# Side-chain swaps in a minibinder against a ChrR-like cupin protein

The target is a ChrR-like cupin domain-containing protein from Rhodobacterales.

Target sequence: MRLPRYNKAIVAVFCLATTLTASASPAADLGGHVVVPYQSAKFMPLMGGPAEIAVLSGNPQTGPSSILLRFPPKYPGAMHSHTAGYHAIVIEGASKHWTENSDAASAPLQTPGDYWFQAGDQVHQDSFPSDEITTVFLRFEGPVDFFLAEK

Starting binder sequence: MEFTAGGVKVKEKEVDGEKYLVVRFGGKANIFNLTATKNPKVRELFFDYARDAAEVMNKAIDENPDMSEAEAFKIFREIYRKYFAKYMEIMQ

Predicted structure:
Amino acid sequence: MRLPRYNKAIVAVFCLATTLTASASPAADLGGHVVVPYQSAKFMPLMGGPAEIAVLSGNPQTGPSSILLRFPPKYPGAMHSHTAGYHAIVIEGASKHWTENSDAASAPLQTPGDYWFQAGDQVHQDSFPSDEITTVFLRFEGPVDFFLAEK
Amino acid sequence: MEFTAGGVKVKEKEVDGEKYLVVRFGGKANIFNLTATKNPKVRELFFDYARDAAEVMNKAIDENPDMSEAEAFKIFREIYRKYFAKYMEIMQ
């Protein structure tokens, strides 16, 4: 059992389910126009860890949302699932994404501009092997939650 | 702390000098690093989550003992979402 890996998974697990209590869907409420300059994105710490989230539009507690996640260098992640599916694009750094029937070694290294989709309720892992912070854009198709997968 | 109620298993454990709260249900888990959490309201929130999850799931199973695991998980995930909303309120 590699418990340090488990510790790093705690951070990733807990951070993805952040929900704003204020409704933050300006596009729907304000005529369908939202601009967030990248340098103005407001990151906040995720619960219990070094990863960070910025909500760009929508409310991740109640429906679809667009967010940025930021991970520290060399973050190994852990197997987990979300109820909702998501689309993702690497903004900076690097990532690997794989499901239960594969592994990190066979996963392609993803760099800025690369895209992946992850279906809801399917167990997967993300690692961020870059020497720099990795930032990923995500579009969640429904309310956000996060659950580590037990073996 | 270690207990089980309503299919929710709660355990505190220490690894390499750091303390964790582990909440398990239906092959899924949440793990909270208590040592790294400096805000006492957030630490208290983690324990409130663990207790509320066990209480709600225990009541739900009592009310519908034939409930499938998928149906039970739908109730459990709403408890999770409730406590993430409370976290965001604390951190504002």
């Amino acid at each position: 059992m590699r418990l340090p890996r488990y510790n790093k998974a705690i951070v990733a697990v807990f951070c993805l389910a952040t929900t704003l209590t204020a409704s933050a869907s300006p596009a729907a409420d304000l005529g369908g126009h939202v601009v967030v300059p990248y340098q103005s994105a407001k990151f906040m710490p995720l619960m219990g860890g070094p990863a960070e989230i910025a909500v760009l539009s929508g409310n991740p507690q109640t429906g679809p949302s667009s967010i940025l996640l930021r991970f520290p260098p060399k973050y190994p992640g852990a197997m987990h699932s979300h109820t909702a599916g998501y689309h993702a694009i690497v903004i900076e750094g690097a990532s690997k994404h794989w499901t239960e029937n594969s592994d990190a070694a066979s996963a392609p290294l993803q760099t800025p501009g690369d895209y992946w989709f992850q279906a809801g309720d399917q167990v997967h892992q993300d690692s961020f092997p870059s020497d720099e912070i990795t930032t990923v854009f995500l579009r969640f198709e429904g309310p956000v939650d996060f659950f580590l997968a037990e073996k | 702390m270690e207990f089980t109620a309503g299919g929710v298993k709660v355990k505190e454990k220490e690894v390499d000098g750091e303390k964790y709260l582990v909440v398990r249900f239906g092959g899924k888990a949440n793990i909270f690093n208590l040592t790294a959490t400096k805000n006492p309201k957030v630490r208290e929130l983690f324990f409130d989550y663990a207790r509320d999850a066990a209480e709600v799931m225990n009541k739900a199973i009592d009310e519908n003992p034939d409930m499938s695991e998928a149906e039970a998980f739908k109730i459990f995930r709403e408890i999770y979402r409730k406590y993430f909303a409370k976290y965001m309120e604390i951190m504002q």

Every structure here, and every verdict on how a swap affects binding, is computed rather than measured.

1. What happens with leucine in place of the binder's Thr37? Computed binding goes down sharply. Neither side chain keeps a steady hold on the target from this loop, yet the binder shifts: its Tyr87 loses a hydrogen bond to the backbone of target Met47, and its Met88 leaves target Thr19. The harm seems indirect, perhaps through a change in the loop's shape.

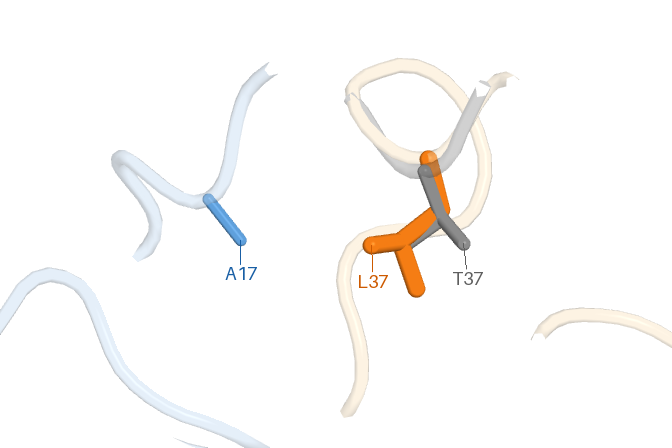
Leucine (orange) in place of binder Thr37 (gray), with target Ala17 (blue) and the old binder laid onto the new pose. Each close-up shows one of several predicted models, with close polar atoms joined by dashes; the text counts only contacts that most of the models share.

2. Does asparagine in place of Glu2, on the binder's first strand, make a difference? The predicted effect is positive, and this variant becomes the running best. The swap removes a negative charge at a position with no lasting target contact before or after. As the pose moves, binder Phe32 meets target Gly48, binder Tyr80 meets target Met47, and binder Phe84 trades target Met47 for Pro60. The contacts lost in the previous variant disappear here too, so their loss alone cannot explain that setback.

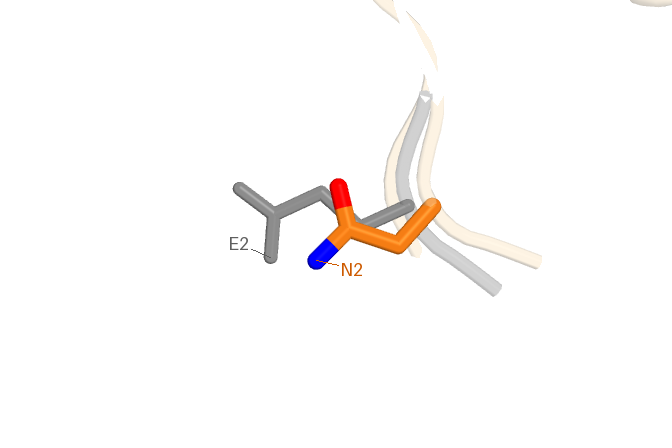
Asparagine in place of binder Glu2, with the old binder laid onto the new pose and no target residue near enough to draw.

3. How does the binder fare with tryptophan in place of Arg81 and histidine in place of Gln92? The modelled interaction gets weaker. On the binder's second helix, Trp81 still rests against target Pro143, but offers target Asp145 a hydrogen bond where arginine made a salt bridge. At the binder's end, His92 gives up a faint touch on target Ser23 and Met44. Either swap, or the accompanying shift in pose, could be responsible.

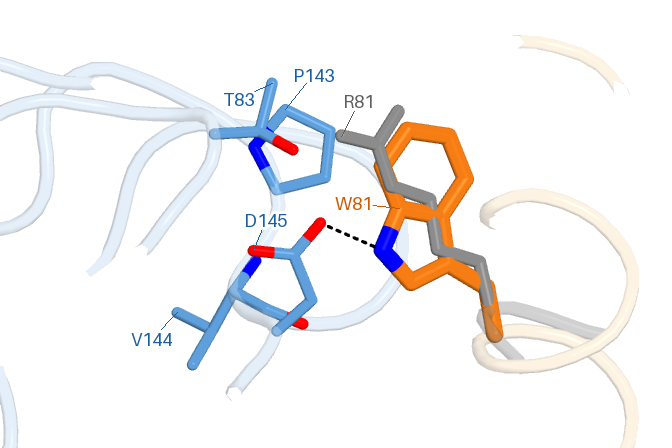
Tryptophan in place of binder Arg81, with target Thr83, Pro143, Val144 and Asp145.

4. What about methionine in place of Lys28 and alanine in place of Phe32, both on the binder's fourth strand? The predicted effect is strongly negative. In the running best, Lys28 lies against target Phe147 and Phe32 against target Gly48. The variant cannot be placed reliably on the target, so its contacts are unknown. Removing an aromatic ring may leave a gap, but the loss of lysine could matter too.

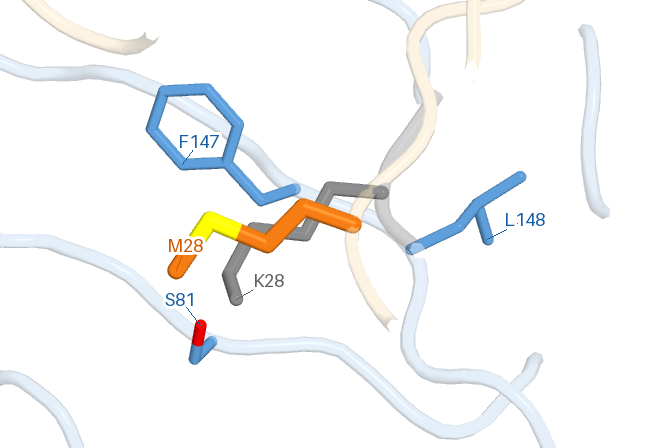
Methionine in place of binder Lys28, with target Ser81, Phe147 and Leu148.

5. What does phenylalanine in place of Met88 do on the binder's second helix? Computed binding stays about level, and the swap is not kept. Methionine touches target Met44 and Gln61; the ring keeps both and, in a shifted pose, also reaches target Val55 and Pro60. This largely nonpolar patch appears to accept either side chain, and touching more of it brings no clear gain.

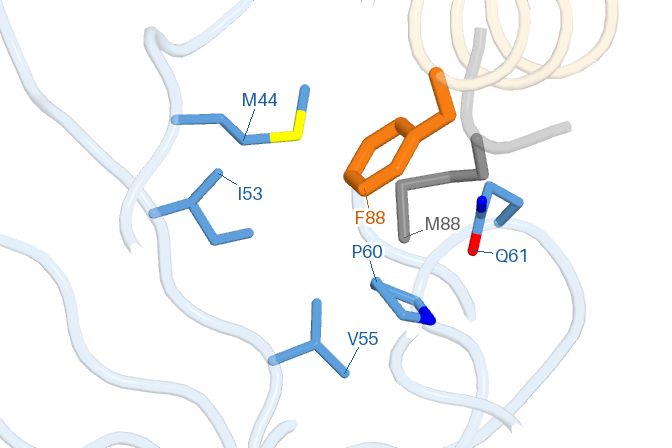
Phenylalanine in place of binder Met88, with target Met44, Ile53, Val55, Pro60 and Gln61.

6. Suppose the binder carries asparagine in place of both Asp16 and Tyr80: what follows? The modelled interaction gets much weaker, and no dependable pose emerges. Asp16 sits in a loop without a steady partner on the target, whereas Tyr80, on the second helix, lies against target Met47, Asp145 and Phe147. A small polar amide could hardly cover that surface, making Tyr80 the likelier loss, though neither swap is tested alone.

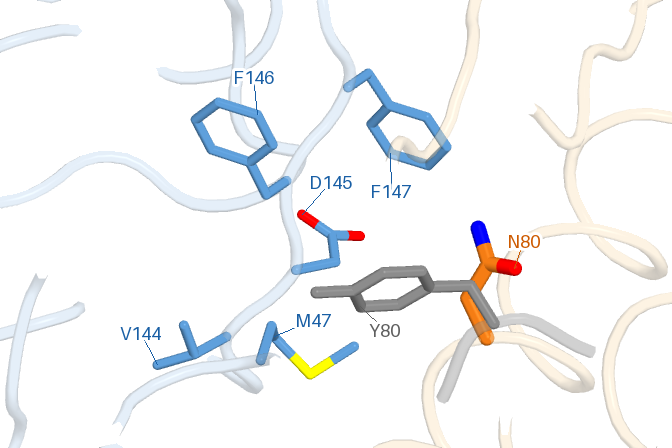
Asparagine in place of binder Tyr80, with target Met47, Val144, Asp145, Phe146 and Phe147.

7. Which way does binding move with phenylalanine in place of both Ile31 and Arg77 of the binder? Computed binding goes far down. Beforehand, Ile31 on the fourth strand touches target Leu148, and Arg77 on the second helix lies along target Thr83 and Phe147. Afterward, the pose is too uncertain to read. Rigid rings may fit poorly where a branched or flexible chain sat, but the blame cannot be divided.

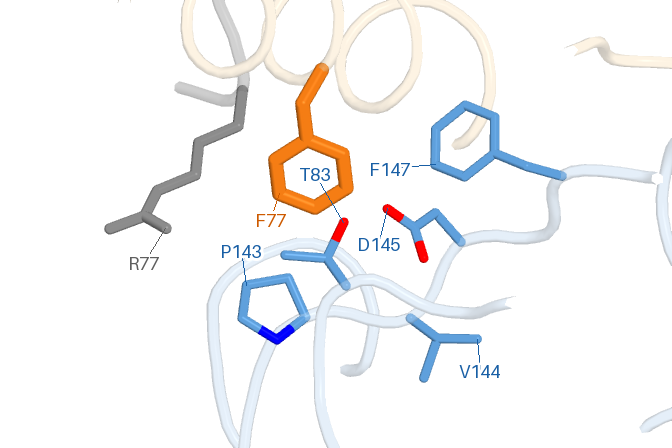
Phenylalanine in place of binder Arg77, with target Thr83, Pro143, Val144, Asp145 and Phe147.

8. What comes of glutamine in place of the binder's Glu44 together with histidine in place of its Arg81? The modelled interaction gets stronger, and both swaps enter the running best. Binder position 44, on the first helix, has no steady target contact either way. The pose adjusts, and His81 sits against target Pro143 and Asp145, hydrogen bonding to the latter. The old salt bridge is evidently dispensable. A compact polar ring may suit this spot better than bulky tryptophan, although the glutamine could also account for the gain.

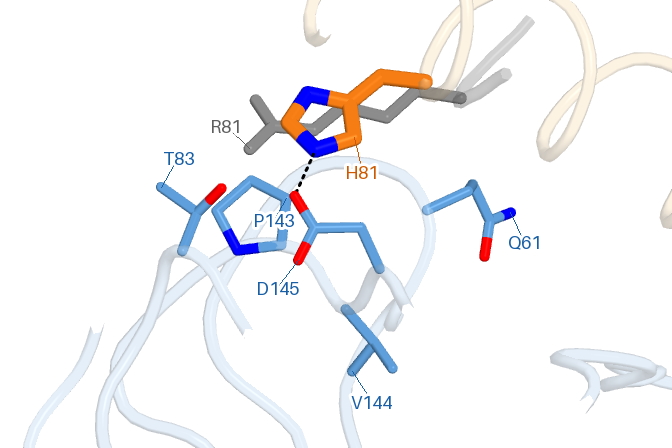
Histidine in place of binder Arg81, with target Gln61, Thr83, Pro143, Val144 and Asp145.

9. How do arginine in place of Lys13 and glutamine in place of Arg77 affect the binder? Their predicted effect is negative. Position 13, on the second strand, engages the target in neither form. Binder Gln77 keeps arginine's contacts with target Thr83 and Phe147 and adds hydrogen bonds to target Thr83 and Asp121. The contacts therefore do not explain the decline; in general, a new hydrogen bond may only replace one made with water.

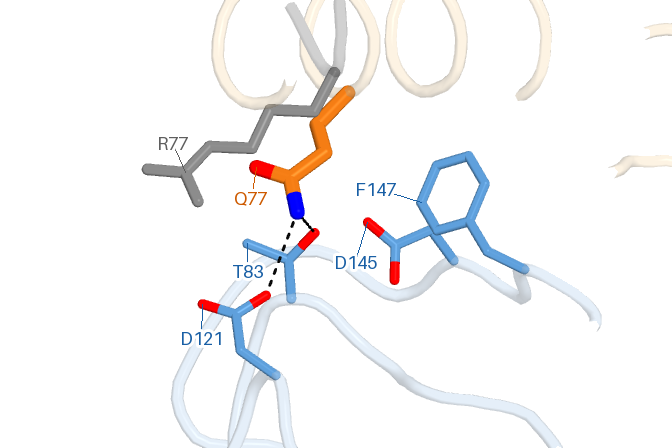
Glutamine in place of binder Arg77, with target Thr83, Asp121, Asp145 and Phe147.

10. And arginine in place of Ala29, on the binder's fourth strand? The predicted effect is roughly neutral, so alanine stays. Both residues form a backbone-to-backbone hydrogen bond with target Leu148. Arginine drops alanine's contact with target Glu150, leans on Leu148 and bonds to the backbone of target Ala149. The main chain probably does the essential work here.

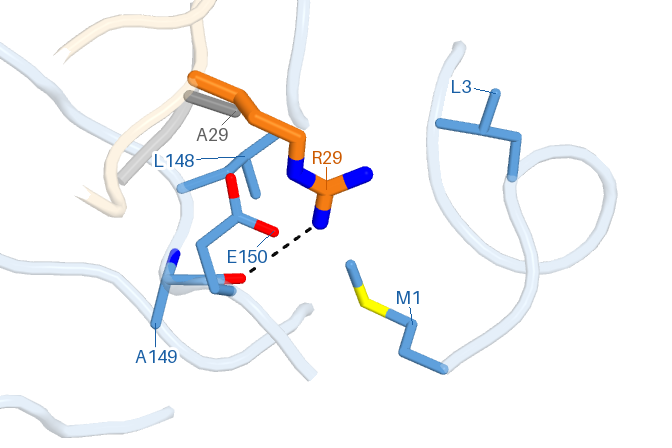
Arginine in place of binder Ala29, with target Met1, Leu3, Leu148, Ala149 and Glu150.

11. What if the binder takes arginine in place of Phe47 along with phenylalanine in place of Met88? Computed binding goes up, making this variant the running best. Binder position 47, on the first helix, has no stable target contact before or after. Met88 by now touches target Thr18 and Gln61, while Phe88 covers target Met44, Val55, Pro60 and Gln61; binder Phe84 also gains target Leu46. Since Phe88 alone made little difference earlier, the benefit may come from Arg47, from the pair, or from the ring acting in a changed binder.

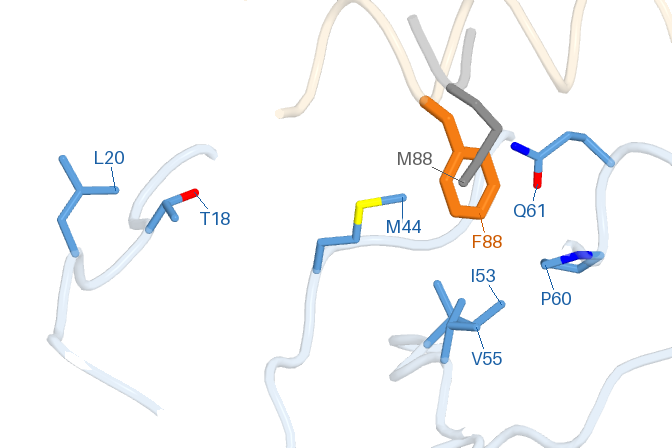
Phenylalanine in place of binder Met88, with target residues including Thr18, Met44, Val55, Pro60 and Gln61.

12. Where does asparagine in place of both Arg24 and Arg77 leave the binder? The modelled interaction becomes far weaker. On the third strand, Asn24 makes only a hydrogen bond to target Glu150, where arginine supplied packing and a salt bridge. Binder Asn77 keeps target Phe147 but leaves Thr83 and bonds to target Asp145, which binder His81 releases in the shifted pose. Short neutral amides plausibly lack the reach or charge these sites favor, though their separate costs are unknown.

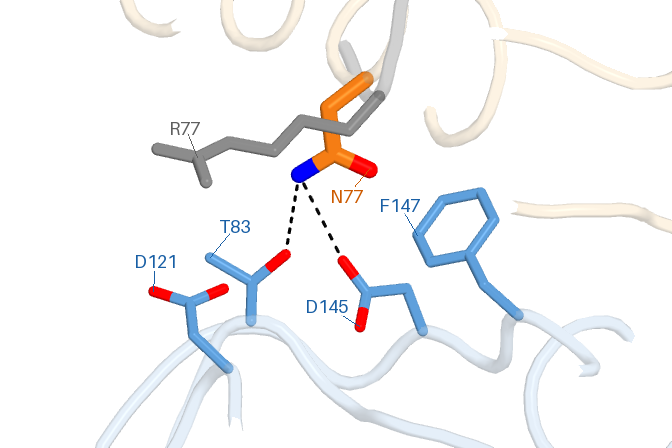
Asparagine in place of binder Arg77, with target Thr83, Asp121, Asp145 and Phe147.

13. Does glutamate in place of the binder's Asp16 change anything? Computed binding is essentially unchanged, and the running best stands. Aspartate only grazes target Lys8, and glutamate, with the same charge on a longer chain, finds no steady partner. This loop contact seems to contribute little.

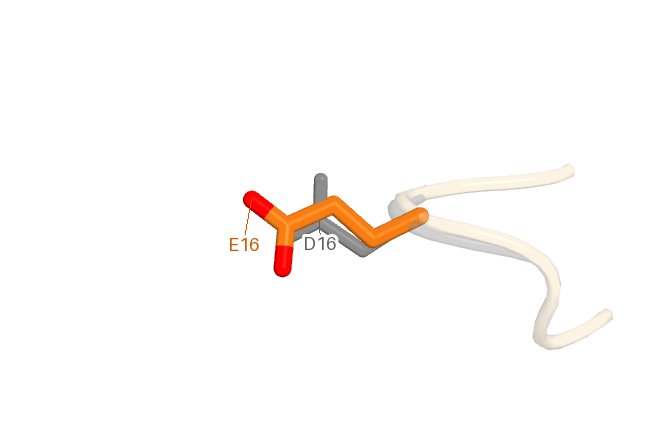
Glutamate in place of binder Asp16, with the old binder laid onto the new pose and no target residue within drawing range.

14. What is the result of phenylalanine in place of Tyr87, on the binder's second helix? The predicted effect is negative, and large. Tyrosine nestles against target Met44, Leu46 and Met47 and hydrogen bonds to the backbone of target Pro45. Phenylalanine touches target Cys15 instead, while binder Tyr80 and Phe84 leave target Met47 and Leu46, respectively, and meet target Phe14. Only a hydroxyl has been removed, which suggests that its bond holds the helix in register.

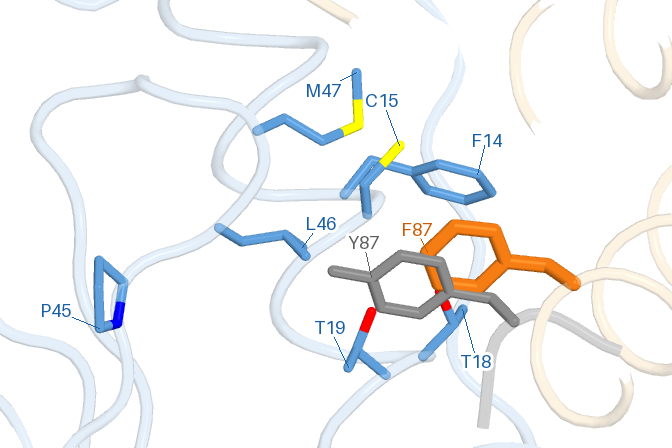
Phenylalanine in place of binder Tyr87, with target residues including Phe14, Cys15, Pro45, Leu46 and Met47.

15. How about isoleucine in place of Val15, on the binder's second strand? The modelled interaction is about as strong as before, and valine is retained. Valine touches target Leu3, whereas isoleucine, though larger, makes no consistent contact. That small nonpolar contact is apparently expendable.

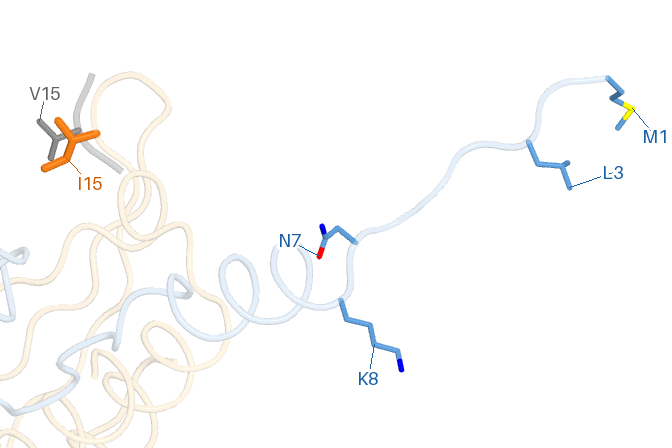
Isoleucine in place of binder Val15, with target Met1, Leu3, Asn7 and Lys8.

16. What do valine in place of Ala85 and arginine in place of Met91 bring to the binder's second helix? Computed binding goes down steeply. Alanine rests against target Gln61, while valine bonds to it through its own backbone. Methionine covers target Met44 and Pro45, while arginine holds on to nothing. The pose shifts, and binder Phe32, Tyr80 and Phe84 lose target Gly48, Met47 and Leu46, respectively. A charge may be unwelcome on methionine's nonpolar patch, or branched valine may strain the helix; this variant cannot tell which.

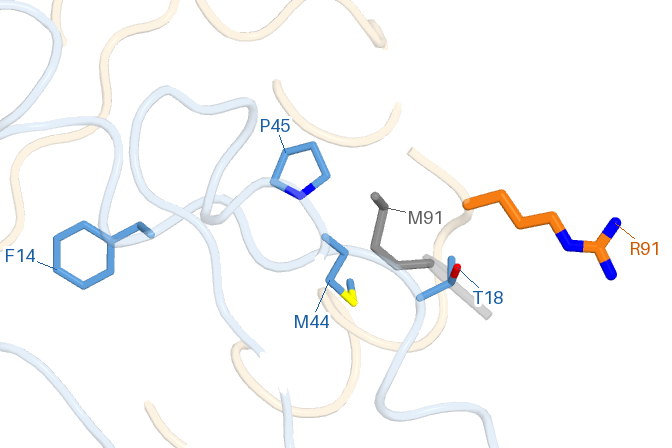
Arginine in place of binder Met91, with target Phe14, Thr18, Met44 and Pro45.

The best design overall is variant 11, with a confidently modelled interface and far better computed binding than the start. It carries asparagine in place of Glu2, glutamine in place of Glu44, arginine in place of Phe47, histidine in place of Arg81 and phenylalanine in place of Met88.

Final binder sequence: MNFTAGGVKVKEKEVDGEKYLVVRFGGKANIFNLTATKNPKVRQLFRDYARDAAEVMNKAIDENPDMSEAEAFKIFREIYHKYFAKYFEIMQ

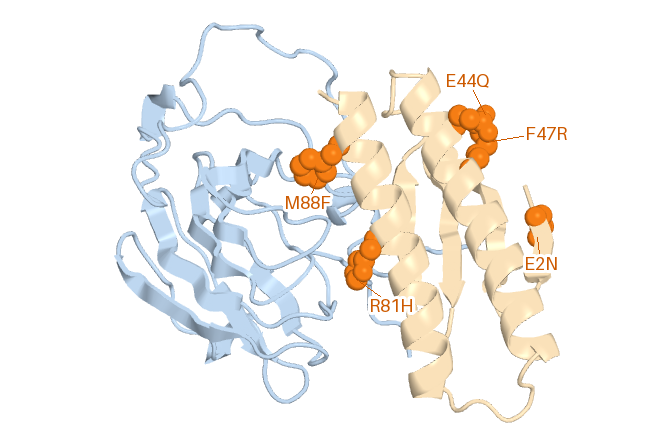
The whole final complex, with the target pale blue, the binder pale orange and the side chains that differ from the start as orange spheres.

What, then, does this target want from a binder? Along target residues 146 to 150, the predictions favor a strand and adjoining loop that hydrogen bond to the backbone, through binder Gly27, Ala29 and Asn30. Binder Arg24 supplies a long, positive partner for target Glu150, and binder Ile31 a branched, nonpolar one for target Leu148. Target Phe147 is surrounded by the binder's aromatic Phe73, Phe76 and Tyr80 and its long Lys28 and Arg77, while a hydrogen bond from binder His81 appears sufficient for target Asp145.

Over target residues 44 to 48, Pro60 and Gln61, the predictions favor aromatic and nonpolar side chains: binder Phe32, Phe46, Tyr80, Phe84, Ala85, Met91 and phenylalanine or methionine at 88. The clearest single preference at the interface is tyrosine at binder position 87, bonded to the target's backbone.

The predictions argue against removing that hydroxyl or putting leucine at binder position 37. With less certainty, because the swaps came in pairs, they also disfavor shrinking binder Phe32 or Tyr80, replacing its Arg24 or Arg77, and placing a charge at its position 91. Positions outside the interface deserve attention too, since asparagine at binder position 2 raises computed binding without any steady contact of its own.